# Side-chain swaps in an antibody Fv against penicillinase repressor

The target is penicillinase repressor: MVGRRAHGQLKTTVLTLLREADAPVTARMLLERWPAGDPVPAFTTVITVLTRLQQAGAVERIEGQEARFALRHVAGGVAAESMLAALFESADRGAALMSFAEQLDPRDLDLLRRAVGGPTP

The starting Fv, with heavy and light chains each numbered sequentially: VH: QVQLVQSGAEVKKPGASVKVSCKASGYTFTDHPMNWVRQAPRQGLEWMGMIFPSSGFARYAQKFKDRVTMTRDTSTSTVYMELSSLRSEDTAVYYCARGPSVSEPDITLDYWGQGTLVTVSS VL: DIVMTQTPLSLSVTPGQPASISCRSSESVDDDGEDTELYWYLHKPGQPPQLLIYLASNRFSGVPDRFSGSGSGTDFTLKISRVEAEDVGVYYCMQALLQPPTFGGGTKVEIK

Folding the sequences together gives this model.
Amino acid sequence: MVGRRAHGQLKTTVLTLLREADAPVTARMLLERWPAGDPVPAFTTVITVLTRLQQAGAVERIEGQEARFALRHVAGGVAAESMLAALFESADRGAALMSFAEQLDPRDLDLLRRAVGGPTP
Amino acid sequence: QVQLVQSGAEVKKPGASVKVSCKASGYTFTDHPMNWVRQAPRQGLEWMGMIFPSSGFARYAQKFKDRVTMTRDTSTSTVYMELSSLRSEDTAVYYCARGPSVSEPDITLDYWGQGTLVTVSS
Amino acid sequence: DIVMTQTPLSLSVTPGQPASISCRSSESVDDDGEDTELYWYLHKPGQPPQLLIYLASNRFSGVPDRFSGSGSGTDFTLKISRVEAEDVGVYYCMQALLQPPTFGGGTKVEIK
Repeated sequence: MVGRRAHGQLKTTVLTLLREADAPVTARMLLERWPAGDPVPAFTTVITVLTRLQQAGAVERIEGQEARFALRHVAGGVAAESMLAALFESADRGAALMSFAEQLDPRDLDLLRRAVGGPTP
Repeated sequence: QVQLVQSGAEVKKPGASVKVSCKASGYTFTDHPMNWVRQAPRQGLEWMGMIFPSSGFARYAQKFKDRVTMTRDTSTSTVYMELSSLRSEDTAVYYCARGPSVSEPDITLDYWGQGTLVTVSS
Repeated sequence: DIVMTQTPLSLSVTPGQPASISCRSSESVDDDGEDTELYWYLHKPGQPPQLLIYLASNRFSGVPDRFSGSGSGTDFTLKISRVEAEDVGVYYCMQALLQPPTFGGGTKVEIK
């Protein structure tokens, strides 16, 4: 698919470039490395997407003469966003949740149970 | 207190080149890319490209990519735009305008130079 | 390139009356970060353009509160609640989602 931006394409491309980078990168470097087949974002958009990803906890900002960005080292942030996106695109959320829980290994299921198991108001 | 001061008006013949300067003050020069935007008579505004002063990396609109070169001198906080192979339709006012920084990410083209009239005539 | 279409081409307003300017983009200018990459500028004669509105609806520093922006996706509006003499000039919308950033054709605002 060439020439048309799908919803979520800019965020996905930014995260992919950050994942593939050997070291933290500047917003300018993301533009330099932008995939040739994709519509090129304006620099303003790269900056706002990075800023919102930082605010959401998926990306960390590293201060310097020119600020650099990397995927946050804490496991779960980006993964959680991906899991929620997949769930929200499911035609049957209940079935998707049941299948997911059924396929978790017992340790991960126990972690999930603890994460959601507190008293609700 | 942000100021962008451009070089003066120029008159050129078709086929010549022009180099317009834009001197920045009142902010950290390397934190913000610099854009160039032009306006031909009775026309709207047209983005030409941008330069990152920290690296010298530039990106150009497709329309201009073969004729435009953007450079900078960090010691004088000055960017330059050079347009070659001038045609009569390149007659315009040329503006520099400041882009966003990571510390002010939501705001672009917030400060503009006073403009430089370039007239191309035989 | 994203085409930005402004209406009306010109607008003649009695001082103190409202004005409304429309901007339509050929494709959505909403980004994946939930921001709308739309900007409004005022170009007064003899001055450089000045930023009025960023991200569709936010007033830039020093812009009077009689200016307001709204819209998302492809349809945007700039409103001036009470036009004053210093508001005369050409208003431009601009998208900054995709390179190249592109401007609308402009709306000239005059006082009757």

All structures here are computed, so every effect on binding is a prediction rather than a measurement.

## Heavy S103D

Q: Does heavy S103D favour binding or disfavour it?

A: It favours predicted binding. In CDR-H3, heavy Ser103 only grazes target Arg61, whereas aspartate forms a salt bridge with it. Placing a negative charge beside that positive side chain probably explains the gain. The swap is carried forward.

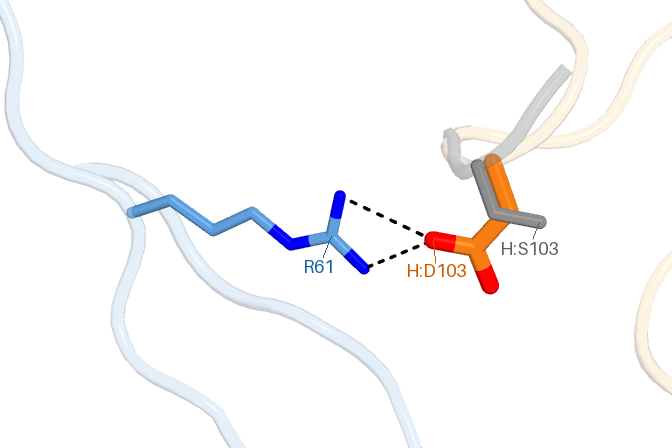
Heavy S103D beside target Arg61, with the old side chain in gray, the new one in orange and the target in blue. Dashes in these pictures mark polar contacts in a single prediction; a bond that most other predictions lack is treated as absent in the text.

## Heavy V102L

Q: What would you expect heavy V102L to do to binding strength, if anything?

A: Probably weaken it, the prediction says. Heavy Val102 in CDR-H3 rests against target Arg61 and Phe69. The longer leucine also reaches target Ile47 and Ala67, and its backbone hydrogen-bonds to Arg61, but light Glu34 loses contact with target Lys11. Extra reach may come at a cost to the fit elsewhere. Valine stays.

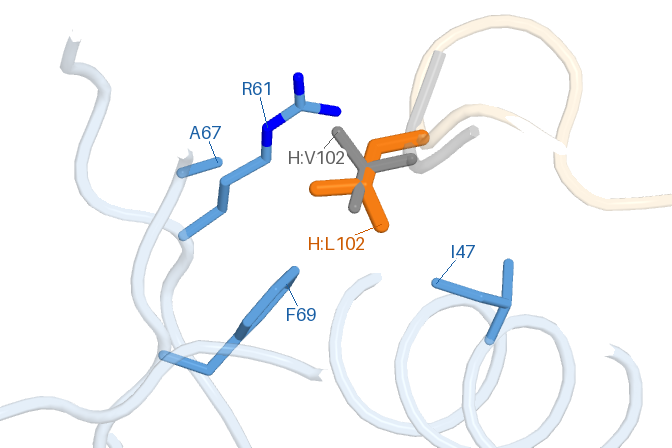
Heavy V102L among target Ile47, Arg61, Ala67 and Phe69.

## Heavy F52Y/P105R

Q: Does heavy F52Y/P105R compromise binding relative to the best design so far?

A: Yes, predicted binding suffers greatly. Beforehand, heavy Phe52 in CDR-H2 lies against target Arg28 and Phe43, and heavy Pro105 in CDR-H3 meets target Thr51. The variant cannot be placed reliably, so its contacts are unknown. Either the added hydroxyl or the exchange of rigid proline for long, charged arginine could be responsible. Neither is kept.

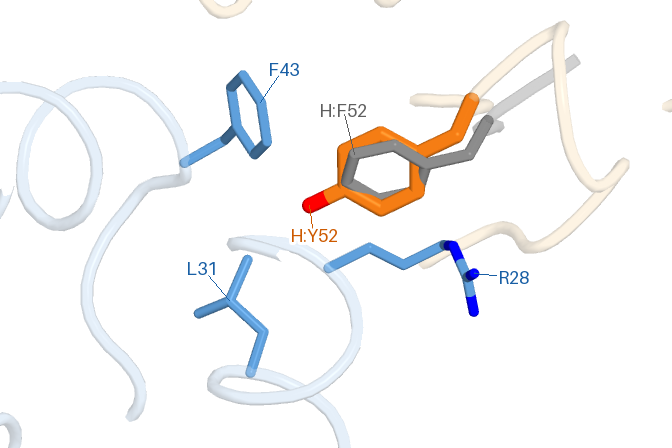
Heavy F52Y with target Arg28, Leu31 and Phe43.

## Heavy T108Y

Q: Which word fits the binding of heavy T108Y: stronger or weaker?

A: Weaker, by a large predicted margin. Heavy Thr108 in CDR-H3 sits against target Thr44 and hydrogen-bonds to it. With tyrosine, no trustworthy arrangement of the complex emerges. Perhaps the ring is too bulky for this spot. The swap is dropped.

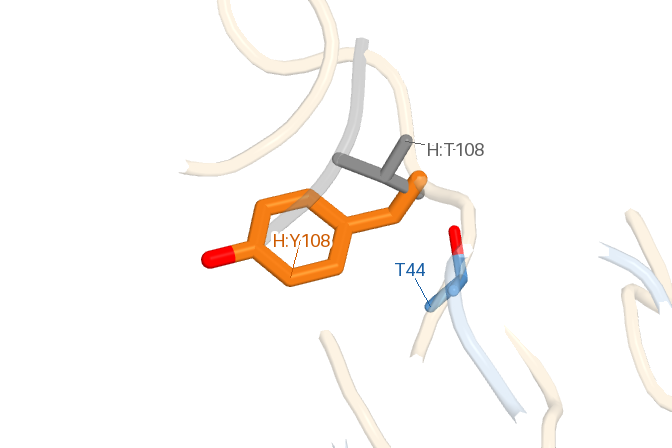
Heavy T108Y laid onto the earlier design's pose, beside target Thr44.

## Light D31Y

Q: Is the effect of light D31Y on affinity enhancing, neutral or detrimental?

A: Enhancing, as modelled. Light Asp31 in CDR-L1 hydrogen-bonds to target Thr48 and touches Val49. Tyrosine gives up that bond and spreads across target Leu10, Lys11, Thr48 and Val49, a partly nonpolar patch that may suit an uncharged residue.

Elsewhere, target Thr48 gains a hydrogen bond with heavy Asp106 and contact with light Asp35, while light Asp30, Asp32 and Glu34 lose links to target Arg5, Gly8 and Lys11, respectively. Tyrosine joins the best design so far.

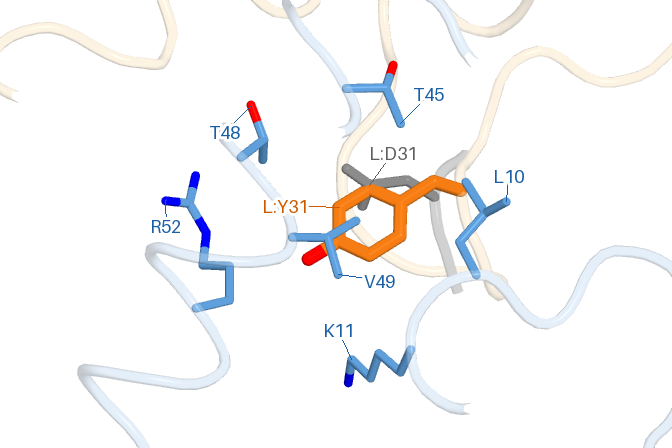
Light D31Y with target Leu10, Lys11, Thr48 and Val49.

## Light Y31G

Q: Does light Y31G favour binding or disfavour it?

A: Neither, it seems from the prediction. Glycine gives up the ring's contacts and merely brushes target Leu10, and heavy Asp106 loses its bond to target Thr48. The contacts do not explain the tie, which suggests that the previous step may owe more to removing aspartate than to adding a ring. Tyrosine is retained.

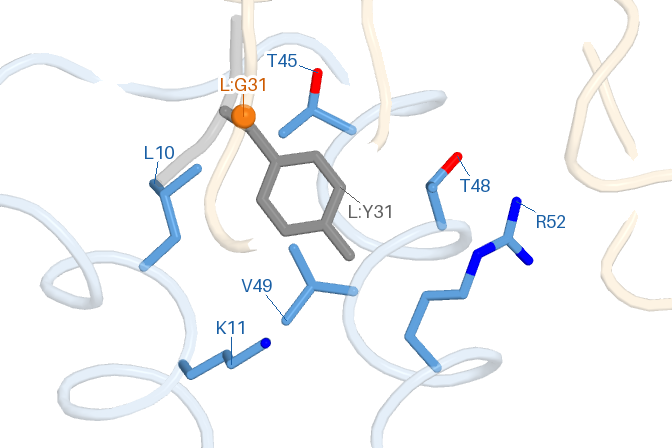
Light Y31G with target Leu10, Lys11, Thr48 and Val49.

## Light Y31F

Q: What, if anything, should light Y31F do to binding strength?

A: It is expected to weaken it. Phenylalanine keeps contact with target Leu10, Thr48 and Val49, but trades Lys11 for His7 and Thr45. Light Gln99 also stops resting against target Val40. Since glycine is tolerated, the hydroxyl is hardly essential, but a ring without it may settle less favourably. Tyrosine stays.

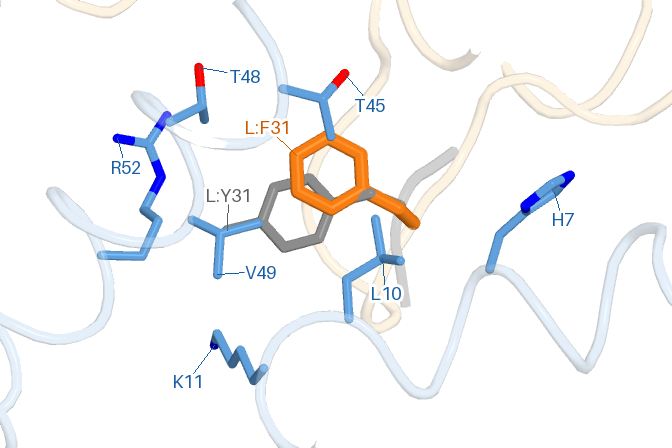
Light Y31F with target His7, Leu10, Lys11, Thr45, Thr48 and Val49.

## Heavy T108P/light L97Y

Q: Does heavy T108P/light L97Y compromise binding?

A: No, it is a predicted improvement. Light Tyr97 in CDR-L3 preserves leucine's backbone hydrogen bonds to target Ala42 and Thr45, and adds packing against Leu10 and Thr45. Heavy Pro108 still touches target Thr44, without threonine's hydrogen bond.

Light Glu37 now bonds to target Thr44, and heavy Arg59 to the backbone of target Leu31, while heavy Asp106 loses its links to target Thr48 and Arg52. Broader packing or a stiffer CDR-H3 could help, but this step cannot separate them. Both swaps are kept.

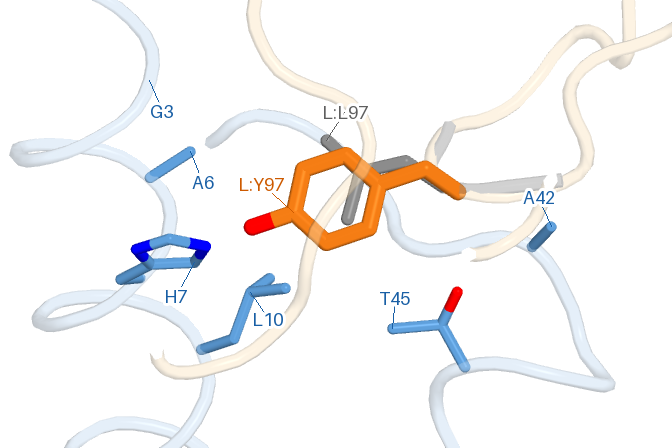
Light L97Y with target His7, Leu10, Ala42 and Thr45.

## Heavy F52E/F57M

Q: Pick the word for binding with heavy F52E/F57M: stronger or weaker?

A: Far weaker, in the prediction. In CDR-H2, heavy Phe52 covers target Arg28, Leu31 and Phe43, while heavy Phe57 lies along target Arg28 and Glu32. The variant has no dependable bound position. Losing both rings and putting a charge near nonpolar side chains plausibly disrupts this patch, though neither swap is tested alone. Both are discarded.

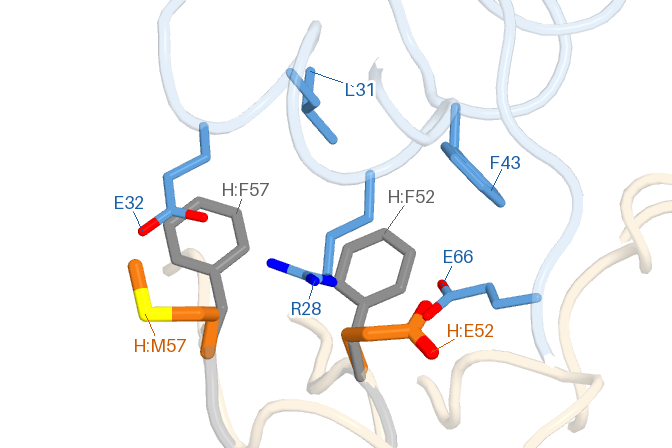
Heavy F52E/F57M laid onto the earlier design's pose, with target Arg28, Leu31, Glu32 and Phe43.

## Light E37L/P101L

Q: How would you classify light E37L/P101L: enhancing, neutral or detrimental?

A: Enhancing for computed affinity. Light Glu37 in CDR-L1 hydrogen-bonds to target Thr44 and Thr48, whereas leucine leans on Thr45. In CDR-L3, light Pro101 has no stable contact, and its replacement only skims target Ala42.

Heavy Ser55 switches its hydrogen bond from target Arg28 to Glu32, and light Gln99 gains one to the backbone of target Pro41, though heavy Met50 and Arg59 lose some packing. Taking a charge out of the interface may lower the cost of shedding water, but the credit belongs to the pair. Both are carried forward.

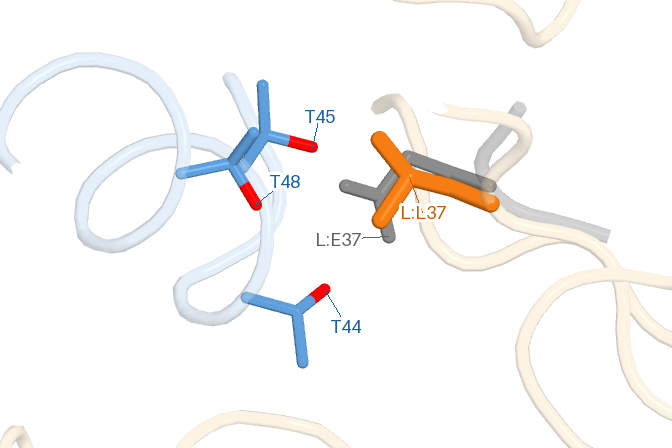
Light E37L with target Thr44, Thr45 and Thr48.

## Heavy F52Y/light D35E

Q: Is binding favoured or disfavoured by heavy F52Y/light D35E?

A: Disfavoured, as computed. Light Glu35 in CDR-L1 reproduces aspartate's contact with target Thr48 and salt bridge with Arg52. Heavy Tyr52 holds on to target Arg28 and Phe43 but loses Leu31. A more polar ring may suit that patch less well, although the longer glutamate could also contribute. Neither is kept.

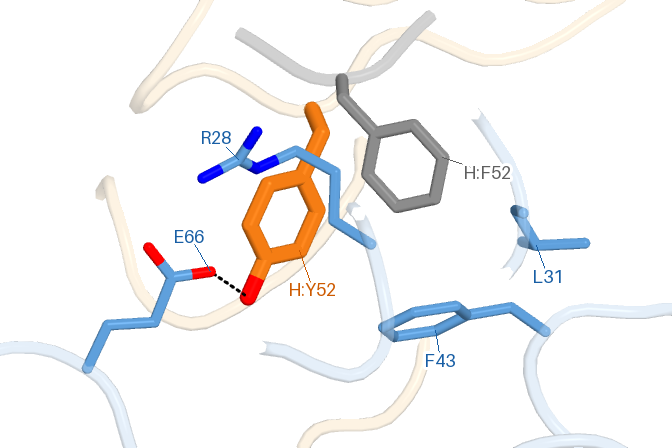
Heavy F52Y with target Arg28, Leu31, Phe43 and Glu66.

## Heavy S101Y/light A96D

Q: What would you expect heavy S101Y/light A96D to do to binding, if anything?

A: Probably nothing, as predicted binding is about equal. In CDR-H3, heavy Ser101 grazes target Ile47, and tyrosine just as faintly meets Phe43. In CDR-L3, light Asp96 keeps alanine's backbone bond to target Thr45 and adds a hydrogen bond to Thr44, which may only repay the cost of burying a charge. CDR-H2 both gains and loses contacts. The best design so far is unchanged.

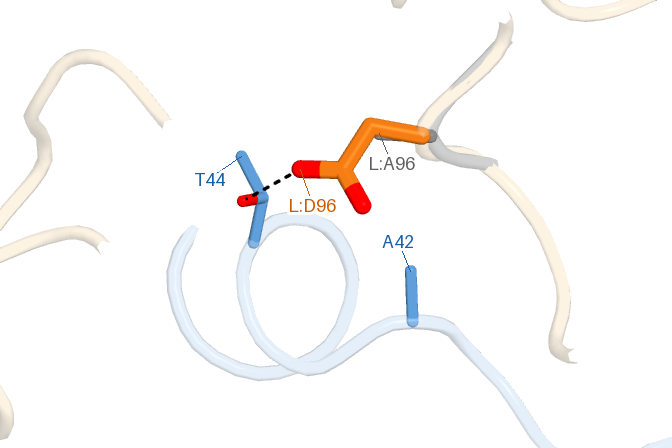
Light A96D with target Ala42 and Thr44.

## Heavy P105F/light L37Y

Q: Does heavy P105F/light L37Y compromise binding relative to the best design so far?

A: Yes, it is predicted to. Heavy Pro105 scarcely reaches target Thr44 and Ile47, while phenylalanine contacts Ile47, Thr48 and Thr51 and bonds to Thr44 through its backbone. Light Tyr37 trades leucine's contact with target Thr45 for Thr44 and Thr48, hydrogen-bonding to the latter.

However, heavy Val102 leaves target Phe69 for Ile47, and light Tyr31 and Asp35 lose packing against target Arg52 and Thr48, respectively. The new rings may crowd their neighbours. Both are dropped.

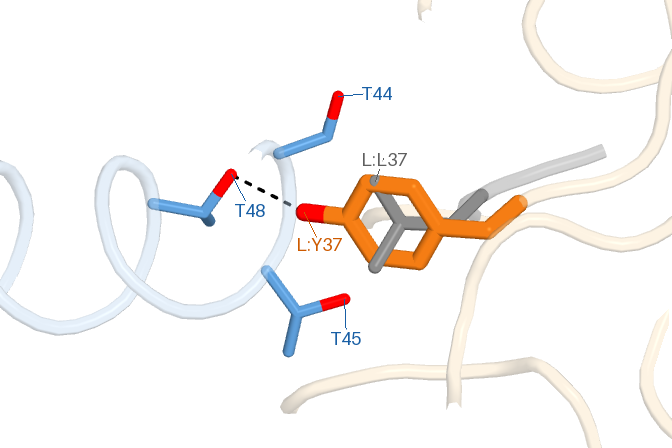
Light L37Y with target Thr44, Thr45 and Thr48.

## Light A96E/Q99E

Q: Stronger or weaker: which describes binding with light A96E/Q99E?

A: Weaker, as modelled. In CDR-L3, light Glu96 keeps the backbone bond to target Thr45, adds contact with Ala42 and Thr44, and hydrogen-bonds to Thr44. Light Glu99 retains glutamine's hold on target Val40 but loses its packing and hydrogen bond with Pro41. CDR-H2 also exchanges hydrogen bonds for packing. Glutamate cannot donate a hydrogen bond as glutamine does, and the nearby acids may repel each other, so either swap could contribute. Neither is kept.

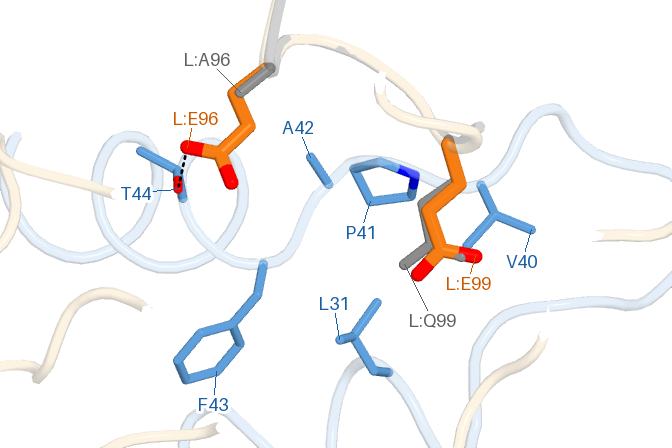
Light A96E/Q99E with target Val40, Pro41, Ala42 and Thr44.

## Heavy S103D/T108P with light D31Y/E37L/L97Y/P101L

The best design overall, predicted to bind far better than the start and with a confidently modelled interface, is: VH: QVQLVQSGAEVKKPGASVKVSCKASGYTFTDHPMNWVRQAPRQGLEWMGMIFPSSGFARYAQKFKDRVTMTRDTSTSTVYMELSSLRSEDTAVYYCARGPSVDEPDIPLDYWGQGTLVTVSS VL: DIVMTQTPLSLSVTPGQPASISCRSSESVDYDGEDTLLYWYLHKPGQPPQLLIYLASNRFSGVPDRFSGSGSGTDFTLKISRVEAEDVGVYYCMQAYLQPLTFGGGTKVEIK

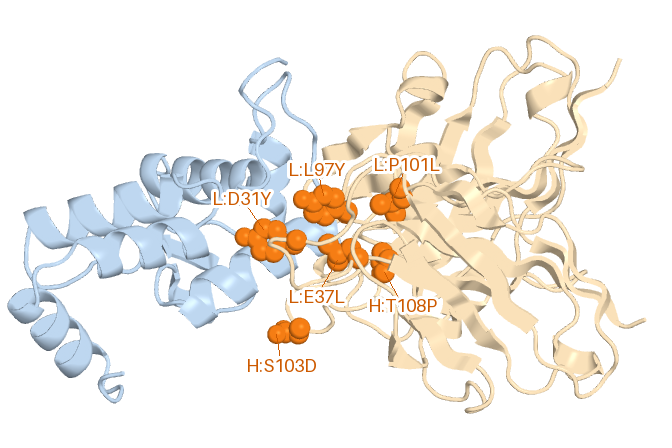
The whole final complex, with the target in pale blue, the binder in pale orange and side chains that differ from the start as orange spheres.

What does this target want from a binder? On the heavy chain, the predictions favour an acid at 103 facing target Arg61, and valine over leucine at 102 beside target Phe69. They support keeping phenylalanines at heavy 52 and 57 over target Arg28, Leu31, Glu32 and Phe43, and a compact residue at heavy 108 against target Thr44.

On the light chain, they favour tyrosine or glycine at 31 over aspartate or phenylalanine, while Asp35 pairs with target Arg52. Light Leu37 and Tyr97 supply nonpolar packing around target Thr45, though each is supported only as part of a pair. The backbone at light 96, 97 and 99 fastens CDR-L3 to target Val40, Ala42 and Thr45, and the amide of light Gln99 reaches target Pro41.

The predictions argue against tyrosine at heavy 108, combinations that replace heavy Phe52, rings at both heavy 105 and light 37, and paired glutamates at light 96 and 99. Larger side chains often touch more of this target without improving predicted binding, so judge each swap by what its neighbours lose as well as by what it gains.